The binder covers a stretch of beta sheet, its neighbouring loops and a short helix on the bacterial molybdopterin synthase sulfur carrier subunit. This target surface mixes hydrophobic side chains with polar and acidic ones, and the 92-residue minibinder lies across it with its third and fourth helices.

Target sequence: MADVWIPSSLQKYTGGLQQIQVDGSTIRQIISNLELLYPMTKNKLADKNEILPGIAVIIDGESTRLGLLEPVQSDSEVHFLPALGGG

Starting binder: SKKLKEAERLLEKIQKYNPSDKELIRNMEYLIYVHAKYGVDEEELIWFLKDYVEVFKNASPKVKKEAHKILREIIMSPKMQKELKEILEKNQ

All structures and effects here come from computation, not from experiment. Each candidate is made from the best design so far, the baseline, and compared with it. Edited residues always belong to the binder.

Val63 in helix 4 rests against target Ile58, Gly61 and His79. Does Val63Thr impair binding? Yes, predicted binding is greatly impaired, and no reliable complex emerges. A hydroxyl may be costly to bury here, though there is no dependable structure to confirm it.

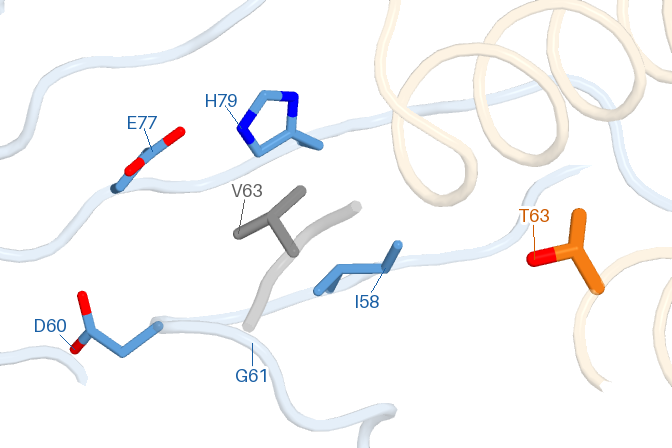
Val63Thr is overlaid on the baseline pose, old side chain gray and new orange, with target Ile58, Gly61, Glu77 and His79 in blue. These views use one predicted model apiece and draw its polar contacts as dashes; a bond that most other predictions lack is treated as absent in the text.

Leu31 in helix 2 has no steady contact with the target. Would the Leu31Met candidate bind less well than the baseline? Yes, it is predicted to bind far less well, with no dependable placement. Interface contacts do not explain this.

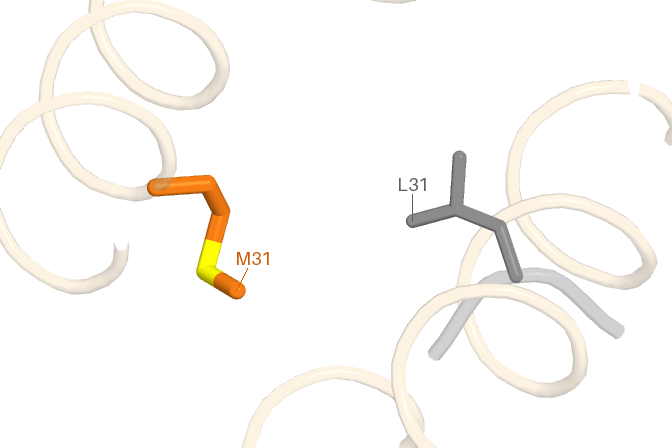
Leu31Met is overlaid on the baseline pose, with no target residue nearby.

Trp47 in helix 3 leans on target Ser8. Does Trp47Asp strengthen binding? Yes, it strengthens predicted binding and enters the baseline. Asp47 only grazes target Ser8 and Ser9, while binder Val63 gains contact with target Glu77. A small polar group plausibly suits these serines better than a bulky ring.

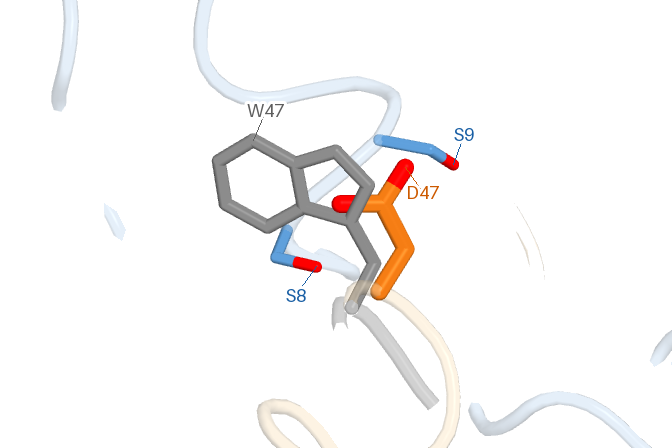
Trp47Asp is shown beside target Ser8 and Ser9.

Asp51 in helix 3 touches target Pro7, Ser8 and Pro82, and hydrogen bonds to the serine's backbone and side chain. Does Asp51Asn impair binding? Yes, modelled binding suffers severely, leaving the pose uncertain. The paired bonds may need both carboxylate oxygens as acceptors, and asparagine replaces one with a donor.

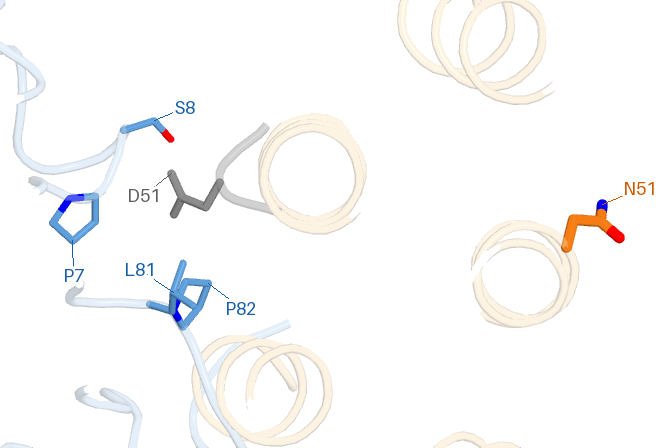
Asp51Asn is overlaid on the baseline pose near target Pro7, Ser8 and Pro82.

Glu12 in helix 1 has no steady target partner, Glu54 in helix 3 meets target Trp5 and Gln18, and Val63 meets target Ile58, Glu77 and His79. Would a candidate with Glu12Lys, Glu54Ser and Val63Thr bind less well? Yes, far less well in the prediction, which gives no reliable complex. The edits' separate shares are unknown.

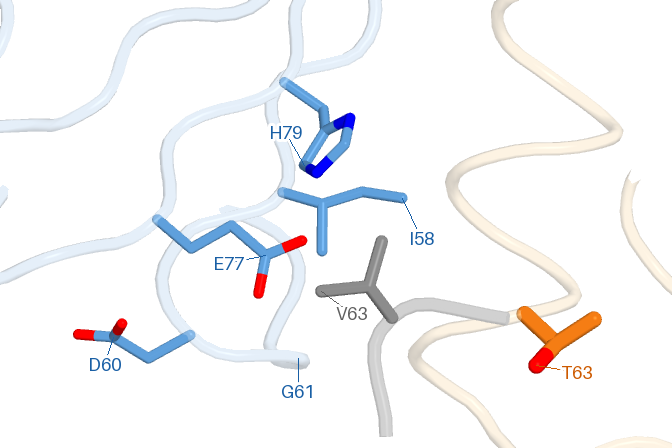
Val63Thr is overlaid on the baseline pose near target Ile58, Glu77 and His79.

In helix 4, Lys62 brushes target Asp60, Gly61 and Glu62, while Glu66 contacts target Ile58 and Gly61 and hydrogen bonds to Ser63. Do Lys62Tyr and Glu66Thr strengthen binding? No, predicted binding gets weaker. Tyr62 skims only target Asp60 and Gly61, and Thr66 keeps the packing but bonds to the Gly61 backbone instead. Losing either the serine bond or a positive charge beside this acidic loop could be responsible.

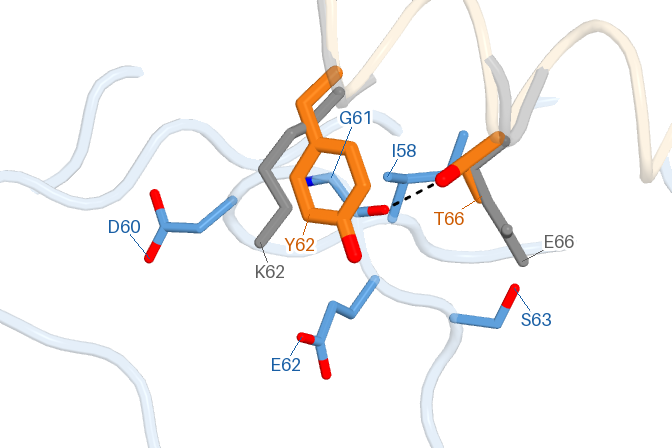
Lys62Tyr and Glu66Thr are shown with target Ile58 and Asp60 through Ser63.

Leu88 in helix 5 makes no lasting target contact. Does Leu88Ile impair binding? No, predicted binding is left essentially intact. Ile88 also stays off the interface, which probably explains the tolerance, although binder Val63 loses contact with target Glu77. The edit is not kept.

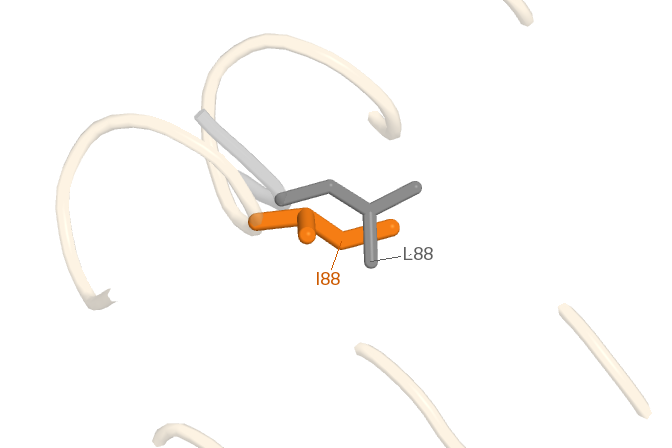
Leu88Ile is shown with no target residue nearby.

Ile74 in helix 4 sits against target Ala83. Would the Ile74Phe candidate bind less well? Yes, it is expected to bind much less well and cannot be placed reliably. The ring may be too large for this spot.

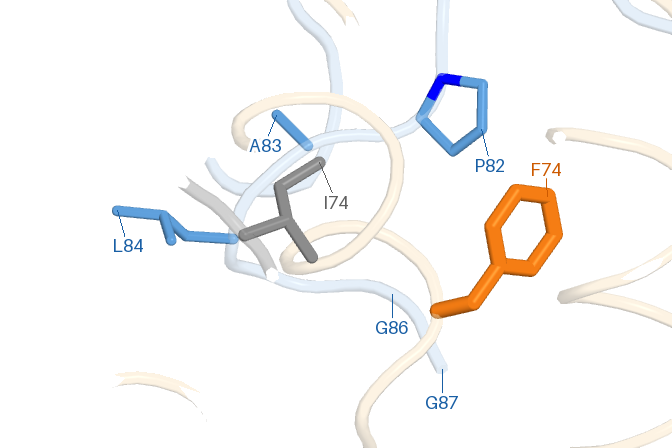
Ile74Phe is overlaid on the baseline pose near target Pro82, Ala83 and Leu84.

Val63 contacts target Ile58, Glu77 and His79, and binder Lys79 in helix 5 touches target Gly85. Do Val63Thr and Lys79Leu strengthen binding? Yes, computed binding strengthens, and both edits are carried forward. Thr63 keeps valine's contacts and adds hydrogen bonds to target Glu77 and the Gly61 backbone. Leu79 hardly reaches target Gly85, while binder Lys62 settles against target Gly61 and Glu62. A satisfied hydroxyl may help, but Val63Thr fares badly in two earlier candidates, so its value seems to depend on the surrounding sequence.

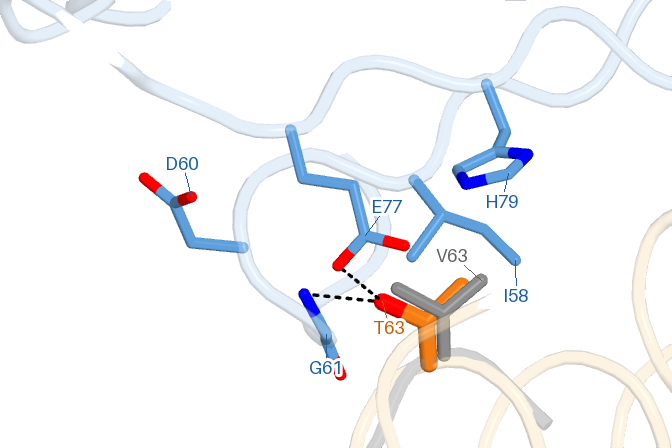
Val63Thr is shown among target Ile58, Gly61, Glu77 and His79.

Val55 in helix 3 covers target His79 and Leu81, and Thr63 bonds to target Gly61 and Glu77. Do Val55Thr and Thr63His impair binding? Yes, predicted binding falls steeply. His63 reaches more target residues and bonds to the backbones of Asp60, Gly61 and Glu77. However, Thr55 loses target Leu81, and binder Lys62 loses its packing and its salt bridge to target Glu62. These losses may outweigh the added contacts.

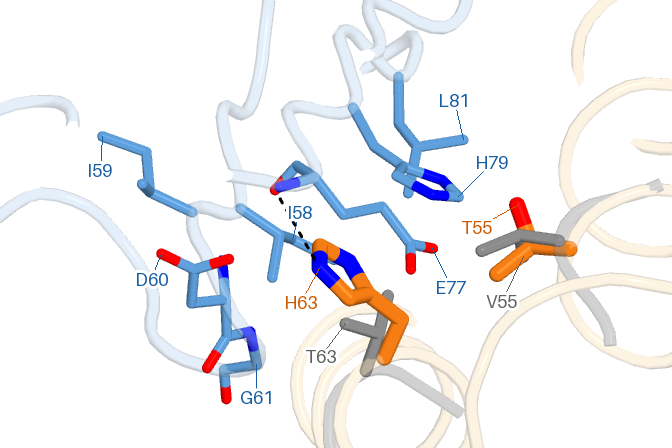
Val55Thr and Thr63His are shown with target Ile58 through Gly61, Glu77, His79 and Leu81.

Tyr52 in helix 3 lies on target Leu81 and Pro82 and hydrogen bonds to the proline's backbone. Would the Tyr52Met candidate bind less well? Yes, less well in the model. Met52 retains only target Leu81. Binder Phe48 and Val55 lose target Pro82 and His79 respectively, though binder Leu31 gains Leu84. The missing ring and hydrogen bond are likely causes.

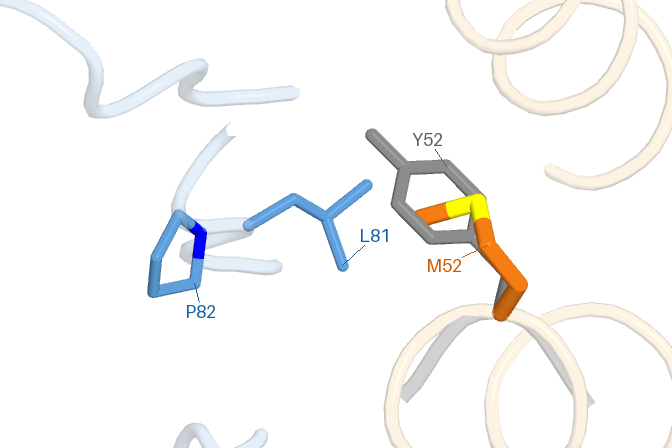
Tyr52Met is shown beside target Leu81 and Pro82.

In a binder loop, Ala59 grazes target Glu77 and His79, and Ser60 bonds to that glutamate through both backbone and side chain. Binder Leu79 skims target Gly85. Do Ala59Ser, Ser60Arg and Leu79Ala strengthen binding? No, predicted binding gets far weaker, with no trustworthy pose. Arginine may not reproduce serine's close bonds despite its complementary charge, but that edit is not isolated.

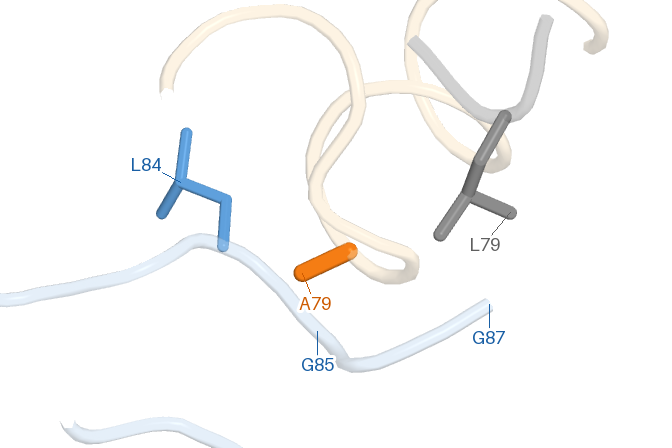
Leu79Ala is overlaid on the baseline pose near target Leu84, Gly85 and Gly87.

Glu66 touches target Ile58 and Gly61 and bonds to Ser63, while Ile70, a turn along helix 4, covers target Ala56 and Ile58. Do Glu66Asp and Ile70Lys impair binding? Yes, modelled binding is badly impaired, and the placement is uncertain. Aspartate may fall short of the serine, and lysine may bring charge onto a hydrophobic patch.

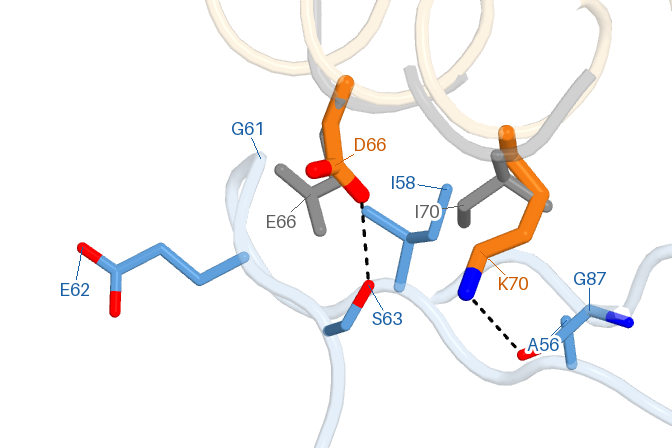
Glu66Asp and Ile70Lys are shown with target Ala56, Ile58, Gly61 and Ser63.

Tyr52 still contacts target Leu81 and Pro82. Would the Tyr52Trp candidate bind less well? No, it is predicted to bind about as well, and the baseline stays. Trp52 keeps the Leu81 contact and the bond to the Pro82 backbone, suggesting that another aromatic donor can serve. Elsewhere, binder Phe48 gains target Ala83, Glu66 bonds to the target's Ser63 backbone, and Asp47 loses target Ser8.

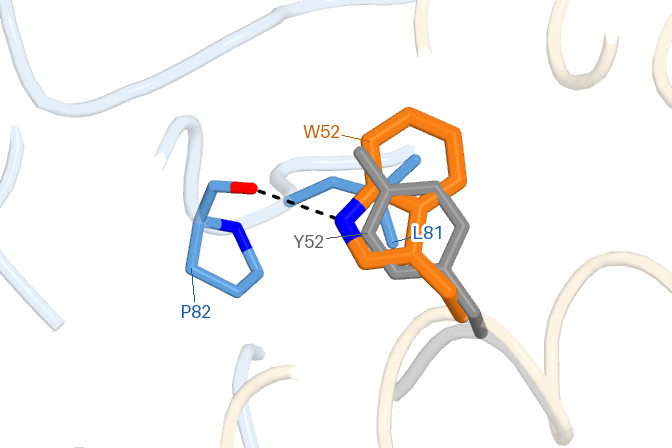
Tyr52Trp is shown beside target Leu81 and Pro82.

At that same tyrosine, does Tyr52Pro strengthen binding? No, computed binding gets much weaker, without a credible complex. Proline offers neither an aromatic ring nor a donor, and probably distorts helix 3.

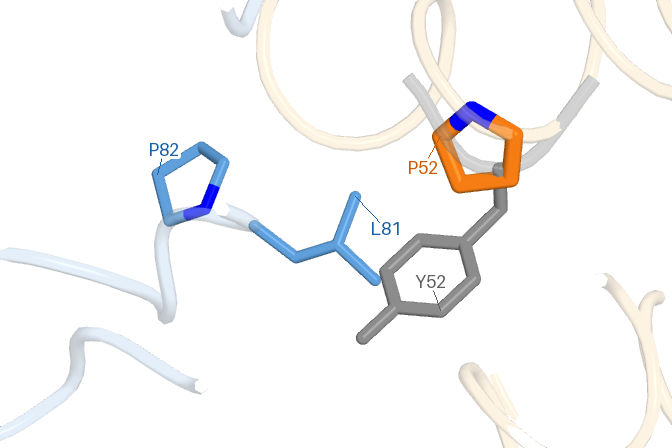
Tyr52Pro is shown beside target Leu81 and Pro82.

Phe48 in helix 3 rests on target Pro82, Glu54 brushes target Gln18, and Thr63 bonds to target Gly61 and Glu77. Do Phe48Tyr, Glu54Ser and Thr63Ile impair binding? Yes, predicted binding drops sharply. Tyr48 adds target Leu84 and Ser54 bonds to target Gln18, but Ile63 packs without hydrogen bonds. Binder Val55 and Lys62 also lose packing. A larger nonpolar group beside target Asp60 and Glu77 is a plausible, unproven cause.

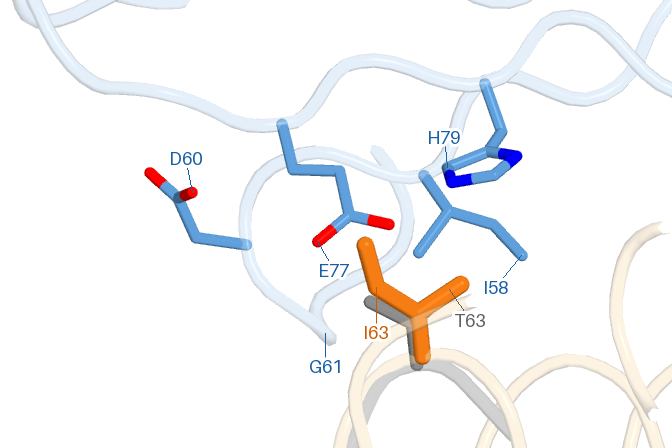
Thr63Ile is shown among target Ile58, Asp60, Glu77 and His79.

Glu8 in helix 1 and Leu31 lack steady target contacts, and Glu54 only just reaches target Gln18. Would a candidate with Glu8Leu, Leu31Met and Glu54Ser bind less well? No, it is predicted to bind better and becomes the baseline. Ser54 hydrogen bonds to target Gln18, binder Asp47 gains packing against target Ser9, and Leu8 and Met31 remain off the interface. The new bond may help, but no single edit earns the credit, and both Glu54Ser and Leu31Met also occur in poor candidates.

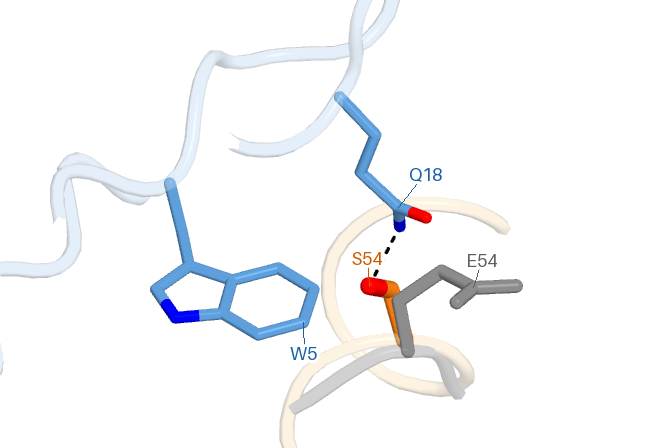
Glu54Ser is shown beside target Trp5 and Gln18.

Asp47 contacts target Ser8 and Ser9, Tyr52 target Leu81 and Pro82, and Val55 target His79 and Leu81. Do Asp47Asn, Tyr52Met and Val55Arg strengthen binding? No, predicted binding gets far weaker. Asn47 keeps both serines, and Arg55 bonds to target His79 and the Trp5 backbone. Binder Met31 and Glu44 reach target Leu84, but Met52 has no steady partner, and binder Phe48 and Asp51 lose target Pro82. Releasing that proline probably costs more than the new contacts return.

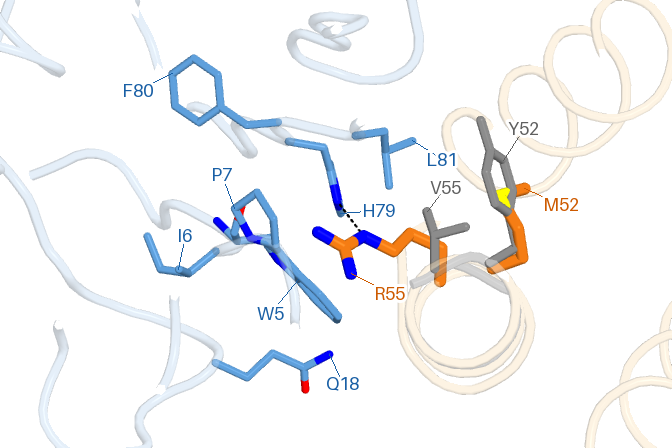
Tyr52Met and Val55Arg are shown with target Trp5, His79 and Leu81.

The best design carries Glu8Leu, Leu31Met, Trp47Asp, Glu54Ser, Val63Thr and Lys79Leu. It is predicted to bind far better than the start, with a confidently modelled interface.

Final binder: SKKLKEALRLLEKIQKYNPSDKELIRNMEYMIYVHAKYGVDEEELIDFLKDYVSVFKNASPKTKKEAHKILREIIMSPLMQKELKEILEKNQ

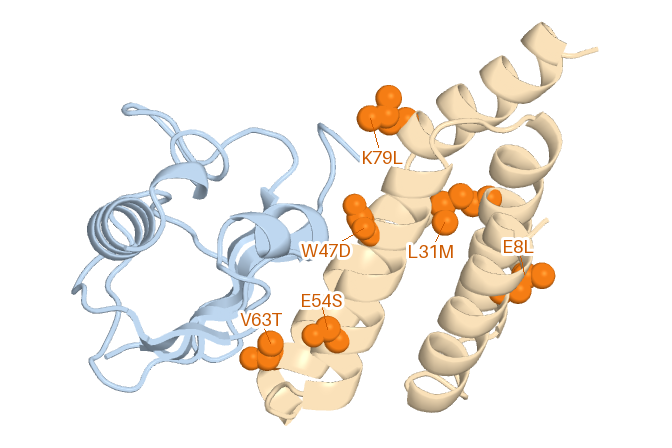
The final complex shows the target in pale blue, the binder in pale orange and the edited side chains as orange spheres.

On this target, the predictions favor close hydrophobic packing bordered by well-placed hydrogen bonds. In binder helix 3, that means Asp51 bonding to target Ser8, an aromatic donor at 52 for target Leu81 and Pro82, and a small polar residue such as aspartate at 47. Phe48 and Val55 supply nonpolar packing alongside, and Ser54 can reach target Gln18.

In the following loop and helix 4, the favored design offers Ser60 and Thr63 to target Glu77, Lys62 to target Glu62, and Glu66 to target Ser63. Aliphatic Ile70 and Ile74 cover target Ala56, Ile58, Ala83 and Leu84. Binder Thr63, Ser54 and Met31 are favored only in particular combinations, so they are best kept with their companion edits.

The predictions argue against an amide at binder position 51, methionine or proline at 52, and a bulky ring at 47 or 74. Less certainly, since the edits come in groups, they also disfavor larger residues at 60 and 63, shorter ones at 66, and polar or charged ones at 55 and 70.